An arginine on a helix of the Trk system potassium uptake protein TrkA, from Actinomycetota, lay within reach of all three binding loops of a nanobody. Around it stretched a mostly helical site of charged, aromatic and aliphatic side chains. Every structure here was computed rather than measured, as was every verdict on whether binding rose, fell or held steady.

The target sequence was: MHVIIAGCGRVGSSLSLSLDRLGHSVVVVDKDSKAFEKLKSSFKGKKLRGFVFDRKTLEEAGIKDADAFAAVTSGDNSNIVSARVAREHYRVPTVVARIYDPRRAQVYQRLGIQTVATVRWTTDQTLRVLIPEEVPVEHTIENGEVVIMTMAAPPELVGKPALSFDEEGRRRVVALSRFGVPRVPDASLTVQEGDILHLSTERARASEVVKELKAAAGGTQ

The nanobody began as: QVQLVESGGGLVQPGGSLRLSCAASGFTSSITIAGWYRQAPGKQRELVARFYGTDLHDYADSVKGRFTISGDNAKNTVYLQMNSLKPEDTAVYYCNAEDNFRIDGGGLAAYWGQGTQVTVSS

Backbone model:
Amino acid sequence: MHVIIAGCGRVGSSLSLSLDRLGHSVVVVDKDSKAFEKLKSSFKGKKLRGFVFDRKTLEEAGIKDADAFAAVTSGDNSNIVSARVAREHYRVPTVVARIYDPRRAQVYQRLGIQTVATVRWTTDQTLRVLIPEEVPVEHTIENGEVVIMTMAAPPELVGKPALSFDEEGRRRVVALSRFGVPRVPDASLTVQEGDILHLSTERARASEVVKELKAAAGGTQ
Amino acid sequence: QVQLVESGGGLVQPGGSLRLSCAASGFTSSITIAGWYRQAPGKQRELVARFYGTDLHDYADSVKGRFTISGDNAKNTVYLQMNSLKPEDTAVYYCNAEDNFRIDGGGLAAYWGQGTQVTVSS
């Protein structure tokens, strides 16, 4: 693939390095040549100094033959203009824009530009860490009949295998997080104090699972 | 209050020229993305030319080489120079402009002018 990365900040440099490592043709564009220092000597793609919305810069980057375009500068306006140009003028098949404002991001998704609204995502993830018992459903699978929920491991489970909490047809421990490091449990993984369980369960039964676990925790002392 | 006002339409002979203007007022920033659209009787509105606020422009295939879109940021005005006009260019021409990608009423904050009639006949 030939991929153009508009912006060589932390996201742009990381994307450029990853795509280059995977063997893709990469051109990274930034107005500031110092930004290219993040790429290190291992980067084999092209570094192009210029503005991401200039015709000359974009055509020198090979946008007419590009398979993908990622607008990941620090500015929403620059990302929107360059993504619109890539999608609507040059007809690049895959266009992604980083847009910090989630309301703007939603609008541009409807226009056929994939968006990443980092502020909303960061807020949601932080809330799940700060107040996990008030945000027990982490993810909804498809039409919402199966959910992934999170909870603190009950004290009663400490020292027992994590998978002993599975109940066929009702819930399954899909992961266990310890000190912020998630693991897929095997039969030998035992629960420790402070562990966070990630469970699959049916939405209709999610509140029952929480009640059962709270009742078990209260009985353990 | 945001307003777009088109001007410059009229009656012209085949092969003639017109210059349309779209003056914006009430915008909080310069025009960034704007376009000219046209609608002939009984047809759907179609894009004629698009201006990205850069040196890049789009044109419908039917007008490429004959029409030129341009902008004047100092006047918040977008122009459509129409040369070598043909009878099939007869339509109401509408200006559309986006204001700083602002979201109003749950959608993209885009504004339309009232339209200006262009008639090409001998």
């Amino acid at each position: 693939m030939h991929v153009i990365i508009a912006g060589c900040g932390r996201v742009g440099s990381s994307l450029s390095l990853s795509l280059d490592r995977l063997g893709h043709s990469v051109v990274v564009v930034d107005k500031d040549s110092k930004a290219f220092e993040k790429l290190k000597s291992s980067f084999k793609g092209k570094k192009l100094r210029g503005f991401v919305f200039d015709r000359k810069t974009l055509e020198e980057a090979g946008i007419k033959d590009a398979d993908a375009f990622a607008a990941v500068t620090s500015g929403d306006n620059s990302n929107i203009v360059s993504a619109r140009v890539a999608r609507e003028h040059y007809r690049v098949p895959t266009v992604v824009a980083r847009i910090y404002d989630p309301r703007r991001a939603q609008v541009y998704q409807r226009l056929g530009i994939q968006t990443v609204a980092t502020v909303r995502w960061t807020t949601d993830q932080t809330l799940r860490v700060l107040i996990p018992e008030e945000v027990p459903v982490e993810h909804t699978i498809e039409n919402g009949e199966v959910v992934i929920m999170t909870m603190a491991a009950p004290p009663e489970l400490v020292g027992k295998p994590a998978l002993s909490f599975d109940e066929e047809g009702r819930r399954r421990v899909v992961a266990l997080s310890r000190f912020g490091v998630p693991r897929v449990p095997d039969a030998s993984l035992t629960v420790q104090e402070g562990d966070i369980l990630h469970l699959s369960t049916e939405r209709a039964r999610a509140s029952e699972v929480v009640k059962e676990l709270k009742a078990a925790a209260g009985g353990t002392q | 209050q945001v307003q777009l006002v088109e001007s410059g339409g009229g009656l012209v002979q085949p092969g003639g020229s017109l210059r349309l203007s779209c003056a914006a007022s009430g915008f909080t920033s310069s025009i960034t993305i704007a376009g000219w659209y046209r609608q002939a009787p009984g047809k759907q509105r179609e894009l004629v030319a698009r201006f990205y606020g850069t040196d890049l422009h789009d044109y419908a295939d039917s007008v490429k080489g004959r029409f030129t879109i341009s902008g004047d940021n100092a006047k918040n005005t977008v122009y459509l120079q129409m040369n070598s006009l043909k009878p099939e260019d007869t339509a109401v021409y509408y200006c559309n402009a986006e204001d700083n990608f602002r979201i109003d009423g749950g959608g993209l904050a885009a504004y339309w002018g009232q339209g200006t009639q262009v008639t090409v006949s001998s």

Numbering ran sequentially along each chain, with no antibody scheme. Each design carried one replacement and was compared with the template, meaning the best design up to that point.

We began in CDR2 with D55H. The binder's Asp55 formed a salt bridge with the target's Arg55 and a hydrogen bond to that residue's backbone. The result was a predicted loss, and the variant could not be placed reliably on the target. Histidine is bulkier and mostly neutral, so it probably could not stand in for a compact carboxylate beside an arginine.

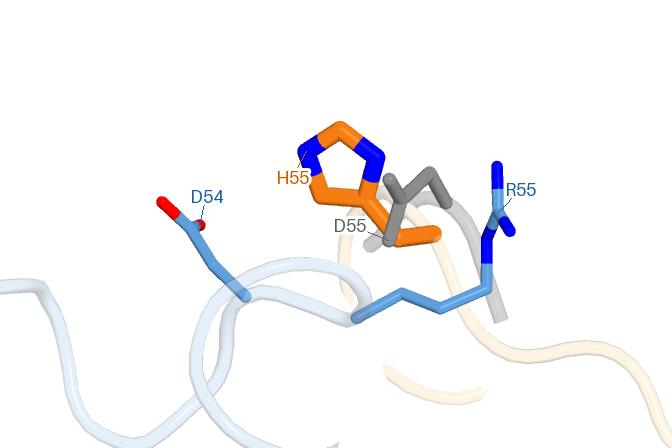
D55H is laid onto the template's pose, with the old side chain in gray, the new one in orange and the target's Asp54 and Arg55 in blue. Only one of the repeated predictions is pictured each time, with dashes for its possible hydrogen bonds; the discussion ignores those that don't recur across predictions.

Also in CDR2, R50F replaced an arginine that paired with the target's Glu88 but sat near the like charge of Arg84, the arginine we met at the outset. The modelled interface deteriorated, leaving no dependable binding geometry. Phenylalanine would remove attraction and repulsion together, and perhaps its ring offered nothing useful to such charged neighbours.

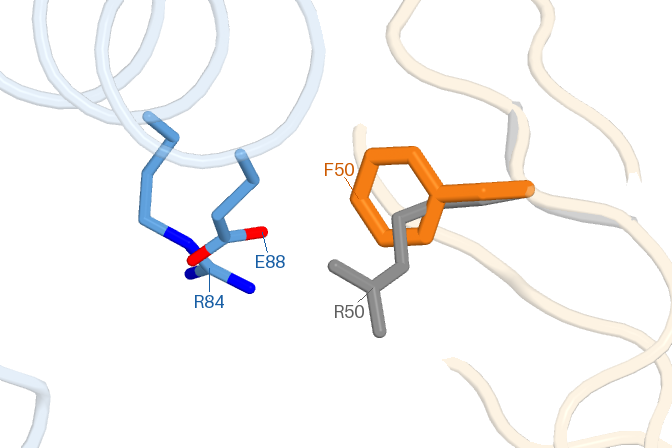
R50F is laid onto the template's pose beside the target's Arg84 and Glu88.

Next came T54L, at a CDR2 threonine resting against Phe53 in a loop of the target. This brought a predicted loss, with no trustworthy pose to inspect. Leucine can be a good partner for an aromatic ring, but here its extra bulk, or the missing hydroxyl, may have outweighed that.

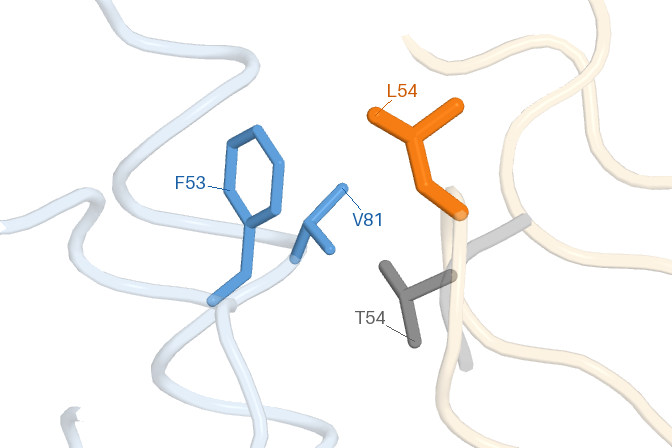
T54L is shown with the target's Phe53 and Val81.

Over in CDR1, I33Y replaced an isoleucine that lay against the target's Arg84. The modelled interface improved, and this design became the template. Tyr33 kept the contact with Arg84 and also reached Glu88, packing against it and forming a hydrogen bond. The binder's Tyr52 now touched Glu88 too, while its Arg50 lost both the salt bridge to Glu88 and the close approach to Arg84. Tyrosine plausibly suited this spot because its ring could lie along an arginine while its hydroxyl served a carboxylate.

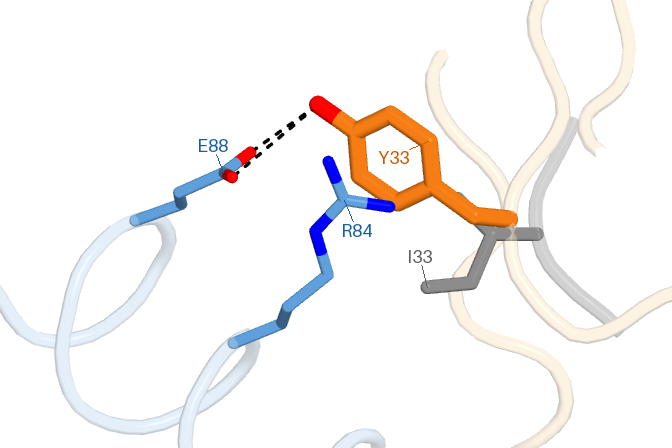
I33Y is shown with the target's Arg84 and Glu88.

F101K took us to CDR3, where the phenylalanine packed against the target's Asn77 and Arg104. A predicted gain followed, and Lys101 joined Tyr33 in the template. The lysine only grazed those same residues, so the contacts did not explain the gain. One possibility was that a flexible, charged side chain suited a partly exposed position better than a hydrophobic ring did.

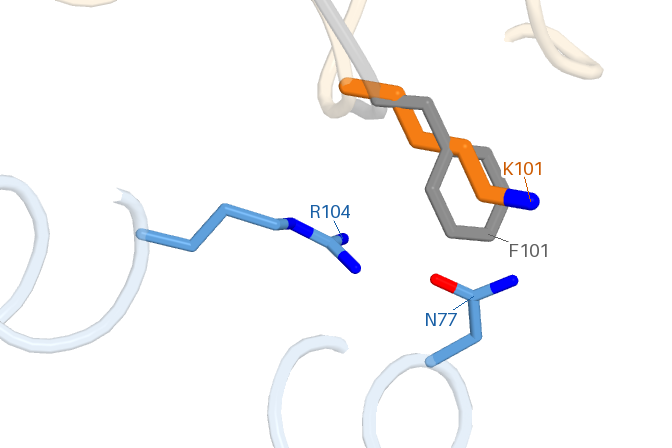
F101K appears beside the target's Asn77 and Arg104.

With T54M we returned to the CDR2 threonine that leaned on the target's Phe53. The predicted loss was large, and no convincing complex emerged. Methionine is unbranched and more adaptable than leucine, yet it too is longer than threonine and has no hydroxyl, so flexibility apparently was no remedy.

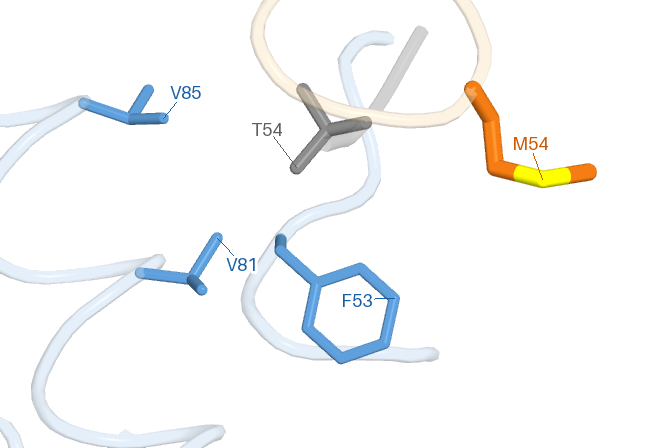
T54M is shown with the target's Phe53, Val81 and Val85.

In CDR3, E98Y exchanged the glutamate that formed a salt bridge with the target's Arg84 for a tyrosine. The modelled interface deteriorated sharply, and the nanobody's placement became uncertain. Although a tyrosine had served well against the same arginine from position 33, position 98 seemed to need the negative charge, or to lack room for a ring.

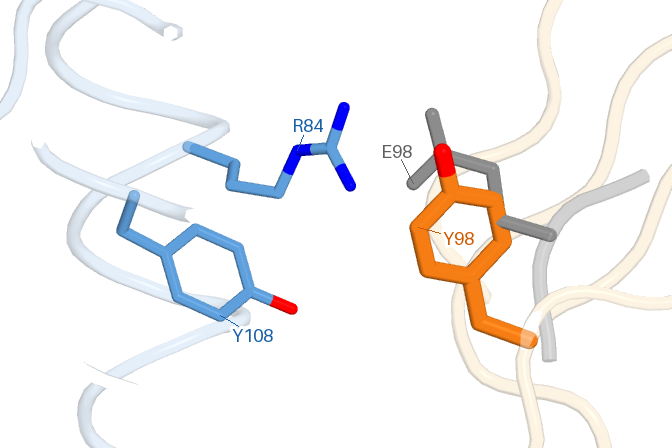
E98Y appears with the target's Arg84 and Tyr108.

T54W put a broad aromatic side chain where the binder's Thr54 met the target's Phe53. It produced a large predicted loss, without a reliable pose in which to look for ring stacking. Leucine, methionine and tryptophan had all added bulk and removed a hydroxyl. That suggested a preference for a small or polar residue, though these designs could not separate the two.

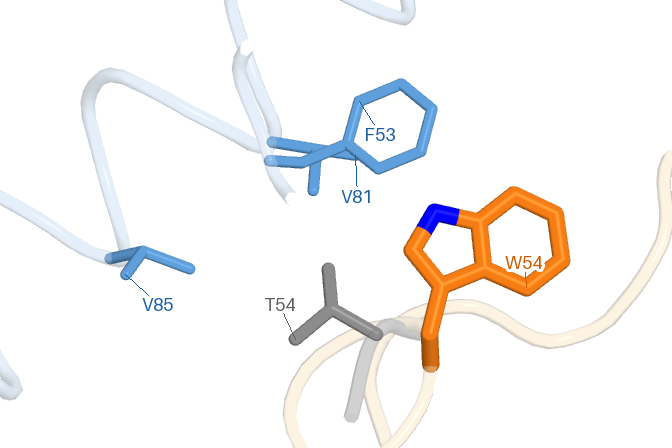
T54W is shown with the target's Phe53, Val81 and Val85.

Further along CDR2, L56I altered a leucine nestled among the target's Arg55, Val85, His89 and Tyr90. This was a predicted gain, and Ile56 was carried forward in the template. Isoleucine touched the same residues, so no new partner accounted for the difference. Branching closer to the backbone may have fitted the patch more snugly or steadied the loop.

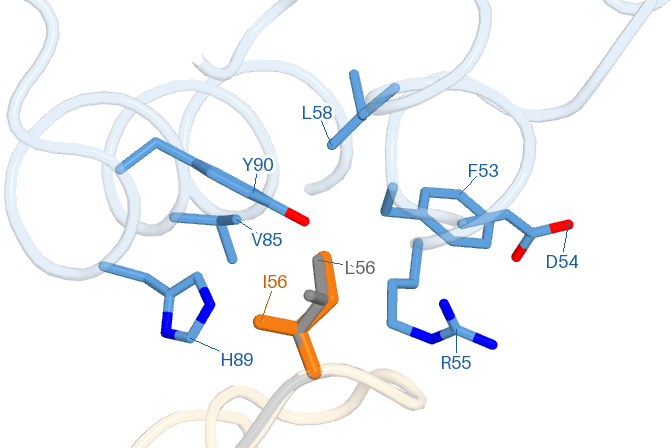
L56I is shown among target residues including Arg55, Val85, His89 and Tyr90.

The replacement L108G fell on a CDR3 leucine that sat against the target's Val107 and Tyr108. Here the modelled interface deteriorated greatly, and no bound arrangement could be trusted. Glycine has no side chain to cover that hydrophobic stretch of helix and also makes a loop more mobile, and either effect could have contributed.

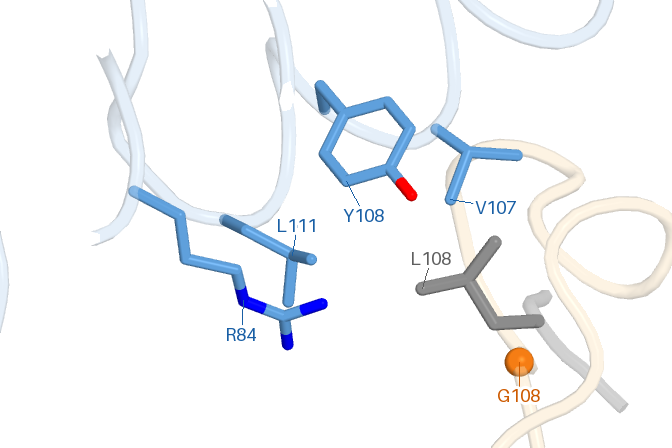
L108G is laid onto the template's pose near the target's Val107, Tyr108 and Leu111.

Back in CDR1, Y33H swapped one ring for another where tyrosine contacted the target's Arg84 and Glu88 and hydrogen bonded to the latter. A large predicted loss resulted, with the pose left unresolved. Histidine can donate a hydrogen bond, but it is shorter and probably could not span both partners. It is also more polar than either tyrosine or the original isoleucine, which may have made it a poorer surface for the arginine to rest on.

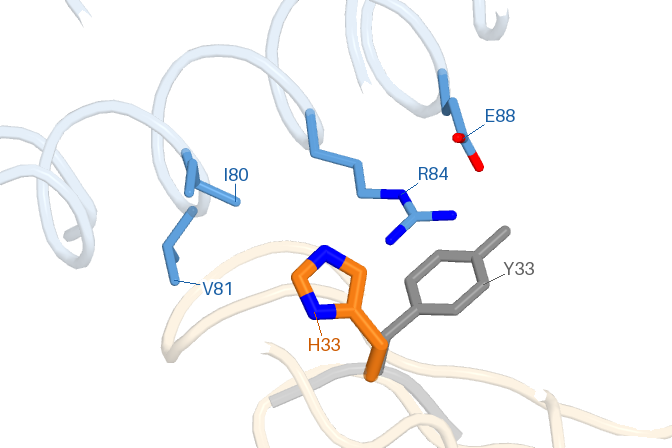
Y33H is laid onto the template's pose near the target's Val81, Arg84 and Glu88.

D58H changed the CDR2 aspartate that hydrogen bonded to the target's His89. The modelled interface deteriorated severely. His58 still made a hydrogen bond to His89, but contacts shifted elsewhere. The binder's Tyr33 left Glu88 to pack against the target's Val81 and bond to its backbone, while the binder's Thr32 lost touch with Val81 and its Arg50 again approached Arg84. Keeping the local bond was apparently not enough when the change in size or charge disturbed the surrounding network.

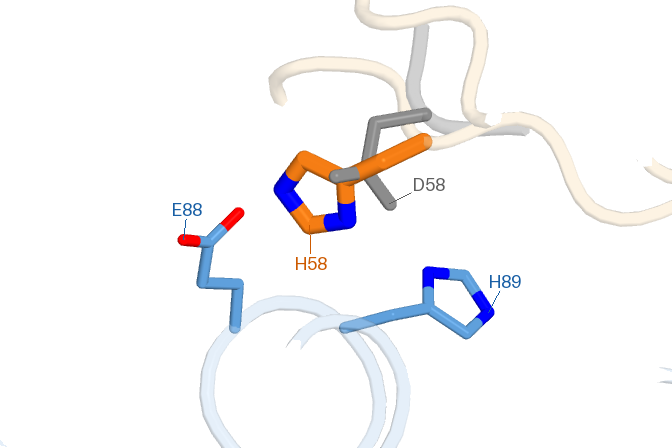
D58H appears beside the target's Glu88 and His89.

I103D introduced a negative charge in CDR3, where isoleucine lay across the target's Arg103, Arg104 and Val107. The outcome was a large predicted loss. Asp103 found no lasting partner, the binder's Ile56 lost the target's Tyr90, and the backbone of its Gly106 lost a hydrogen bond to the target's Arg110. A restored salt bridge from the binder's Arg50 to Glu88, and packing of its Asp58 against His89, did not compensate. Arginines have hydrocarbon stems as well as charged tips, and isoleucine had probably been using those stems, together with the valine, as a nonpolar surface.

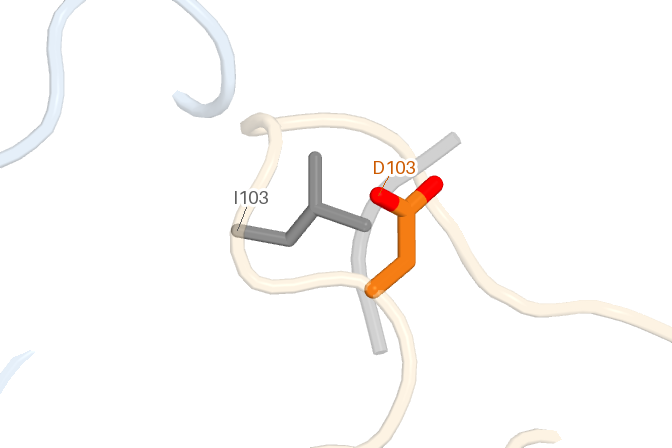
I103D is shown with the template laid onto the new pose and no target residue near enough to be drawn.

D55E kept the charge and lengthened the side chain by one carbon. In the current template, this CDR2 aspartate packed against the target's Arg55 and hydrogen bonded to its backbone, close to the like charge of the target's Asp54. The modelled interface deteriorated. Glu55 stayed near Asp54 but gave up the contacts with Arg55, and the binder's Ile56 parted from Tyr90. Taken with the histidine design, this suggested that aspartate's short reach mattered and that charge alone was insufficient.

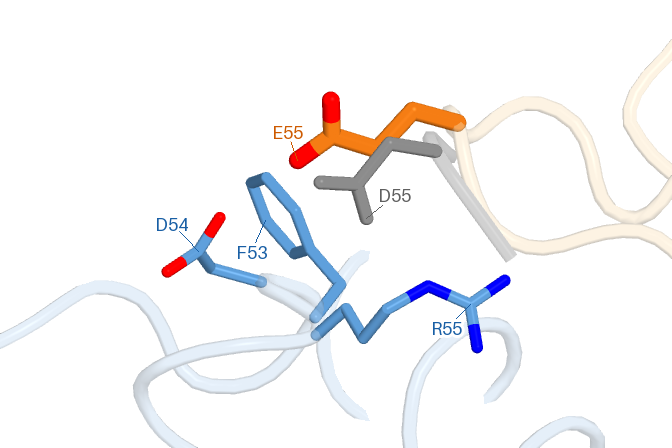
D55E is shown with the target's Phe53, Asp54 and Arg55.

L108R placed a long, charged side chain where the CDR3 leucine covered the target's Val107 and Tyr108. It gave a large predicted loss and no credible docked structure. Arginine would bring positive charge to a hydrophobic patch flanked by the target's own arginines. Since glycine had also fared badly, the likeliest requirement was nonpolar bulk.

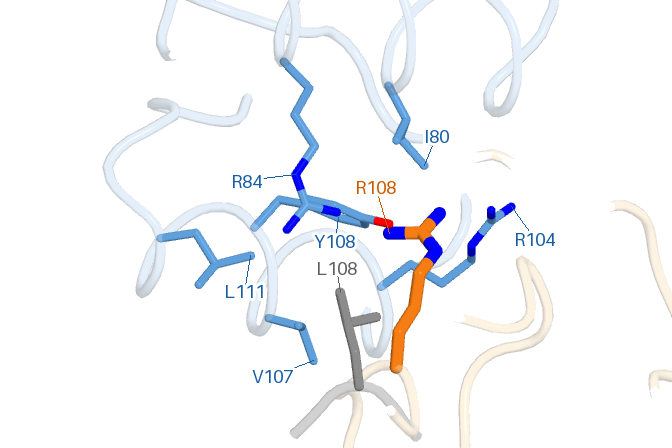
L108R is laid onto the template's pose near the target's Arg84, Arg104, Val107 and Tyr108.

The best design overall combined I33Y, F101K and L56I. It represented a large predicted gain over the start, although its interface was modelled with only moderate confidence.

Its sequence was: QVQLVESGGGLVQPGGSLRLSCAASGFTSSITYAGWYRQAPGKQRELVARFYGTDIHDYADSVKGRFTISGDNAKNTVYLQMNSLKPEDTAVYYCNAEDNKRIDGGGLAAYWGQGTQVTVSS

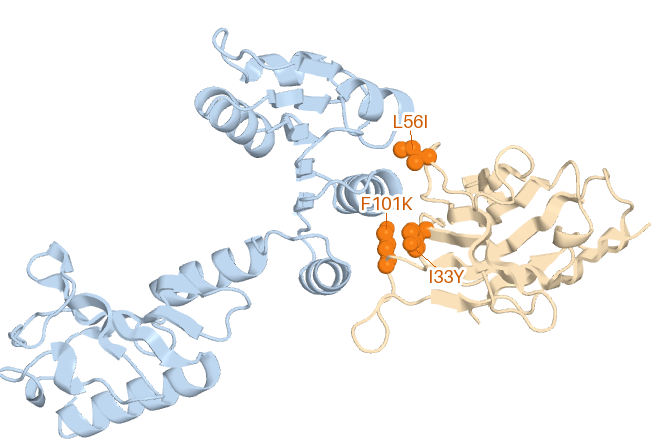
The whole final complex shows the target in pale blue and the binder in pale orange, with the side chains from I33Y, L56I and F101K as orange spheres.

So what did this target want from a binder? Around its Arg84 and Glu88, the predictions favored a tyrosine at binder position 33 to engage both, and a glutamate at 98 to pair with the arginine. In CDR2 they favored a small threonine at 54 against the target's Phe53, short aspartates at 55 and 58 for its Arg55 and His89, and isoleucine at 56 on the patch around its Val85 and Tyr90. The binder's Tyr52 packed nearby, though it was never varied. In CDR3 they favored aliphatic side chains at 103 and 108 against the helix bearing the target's Val107, and lysine over phenylalanine at 101, while the backbones of Asn100 and Gly106 bonded to the target's Arg104 and Arg110.

The predictions argued against bulky residues at binder position 54, histidine at 33, 55 or 58, a longer acid at 55, and trading the charges at 50 or 98 for rings. They also disfavored stripping the side chain from 108 or putting a charge on the hydrophobic contacts of CDR3, even where neighbouring arginines seemed to invite an acid.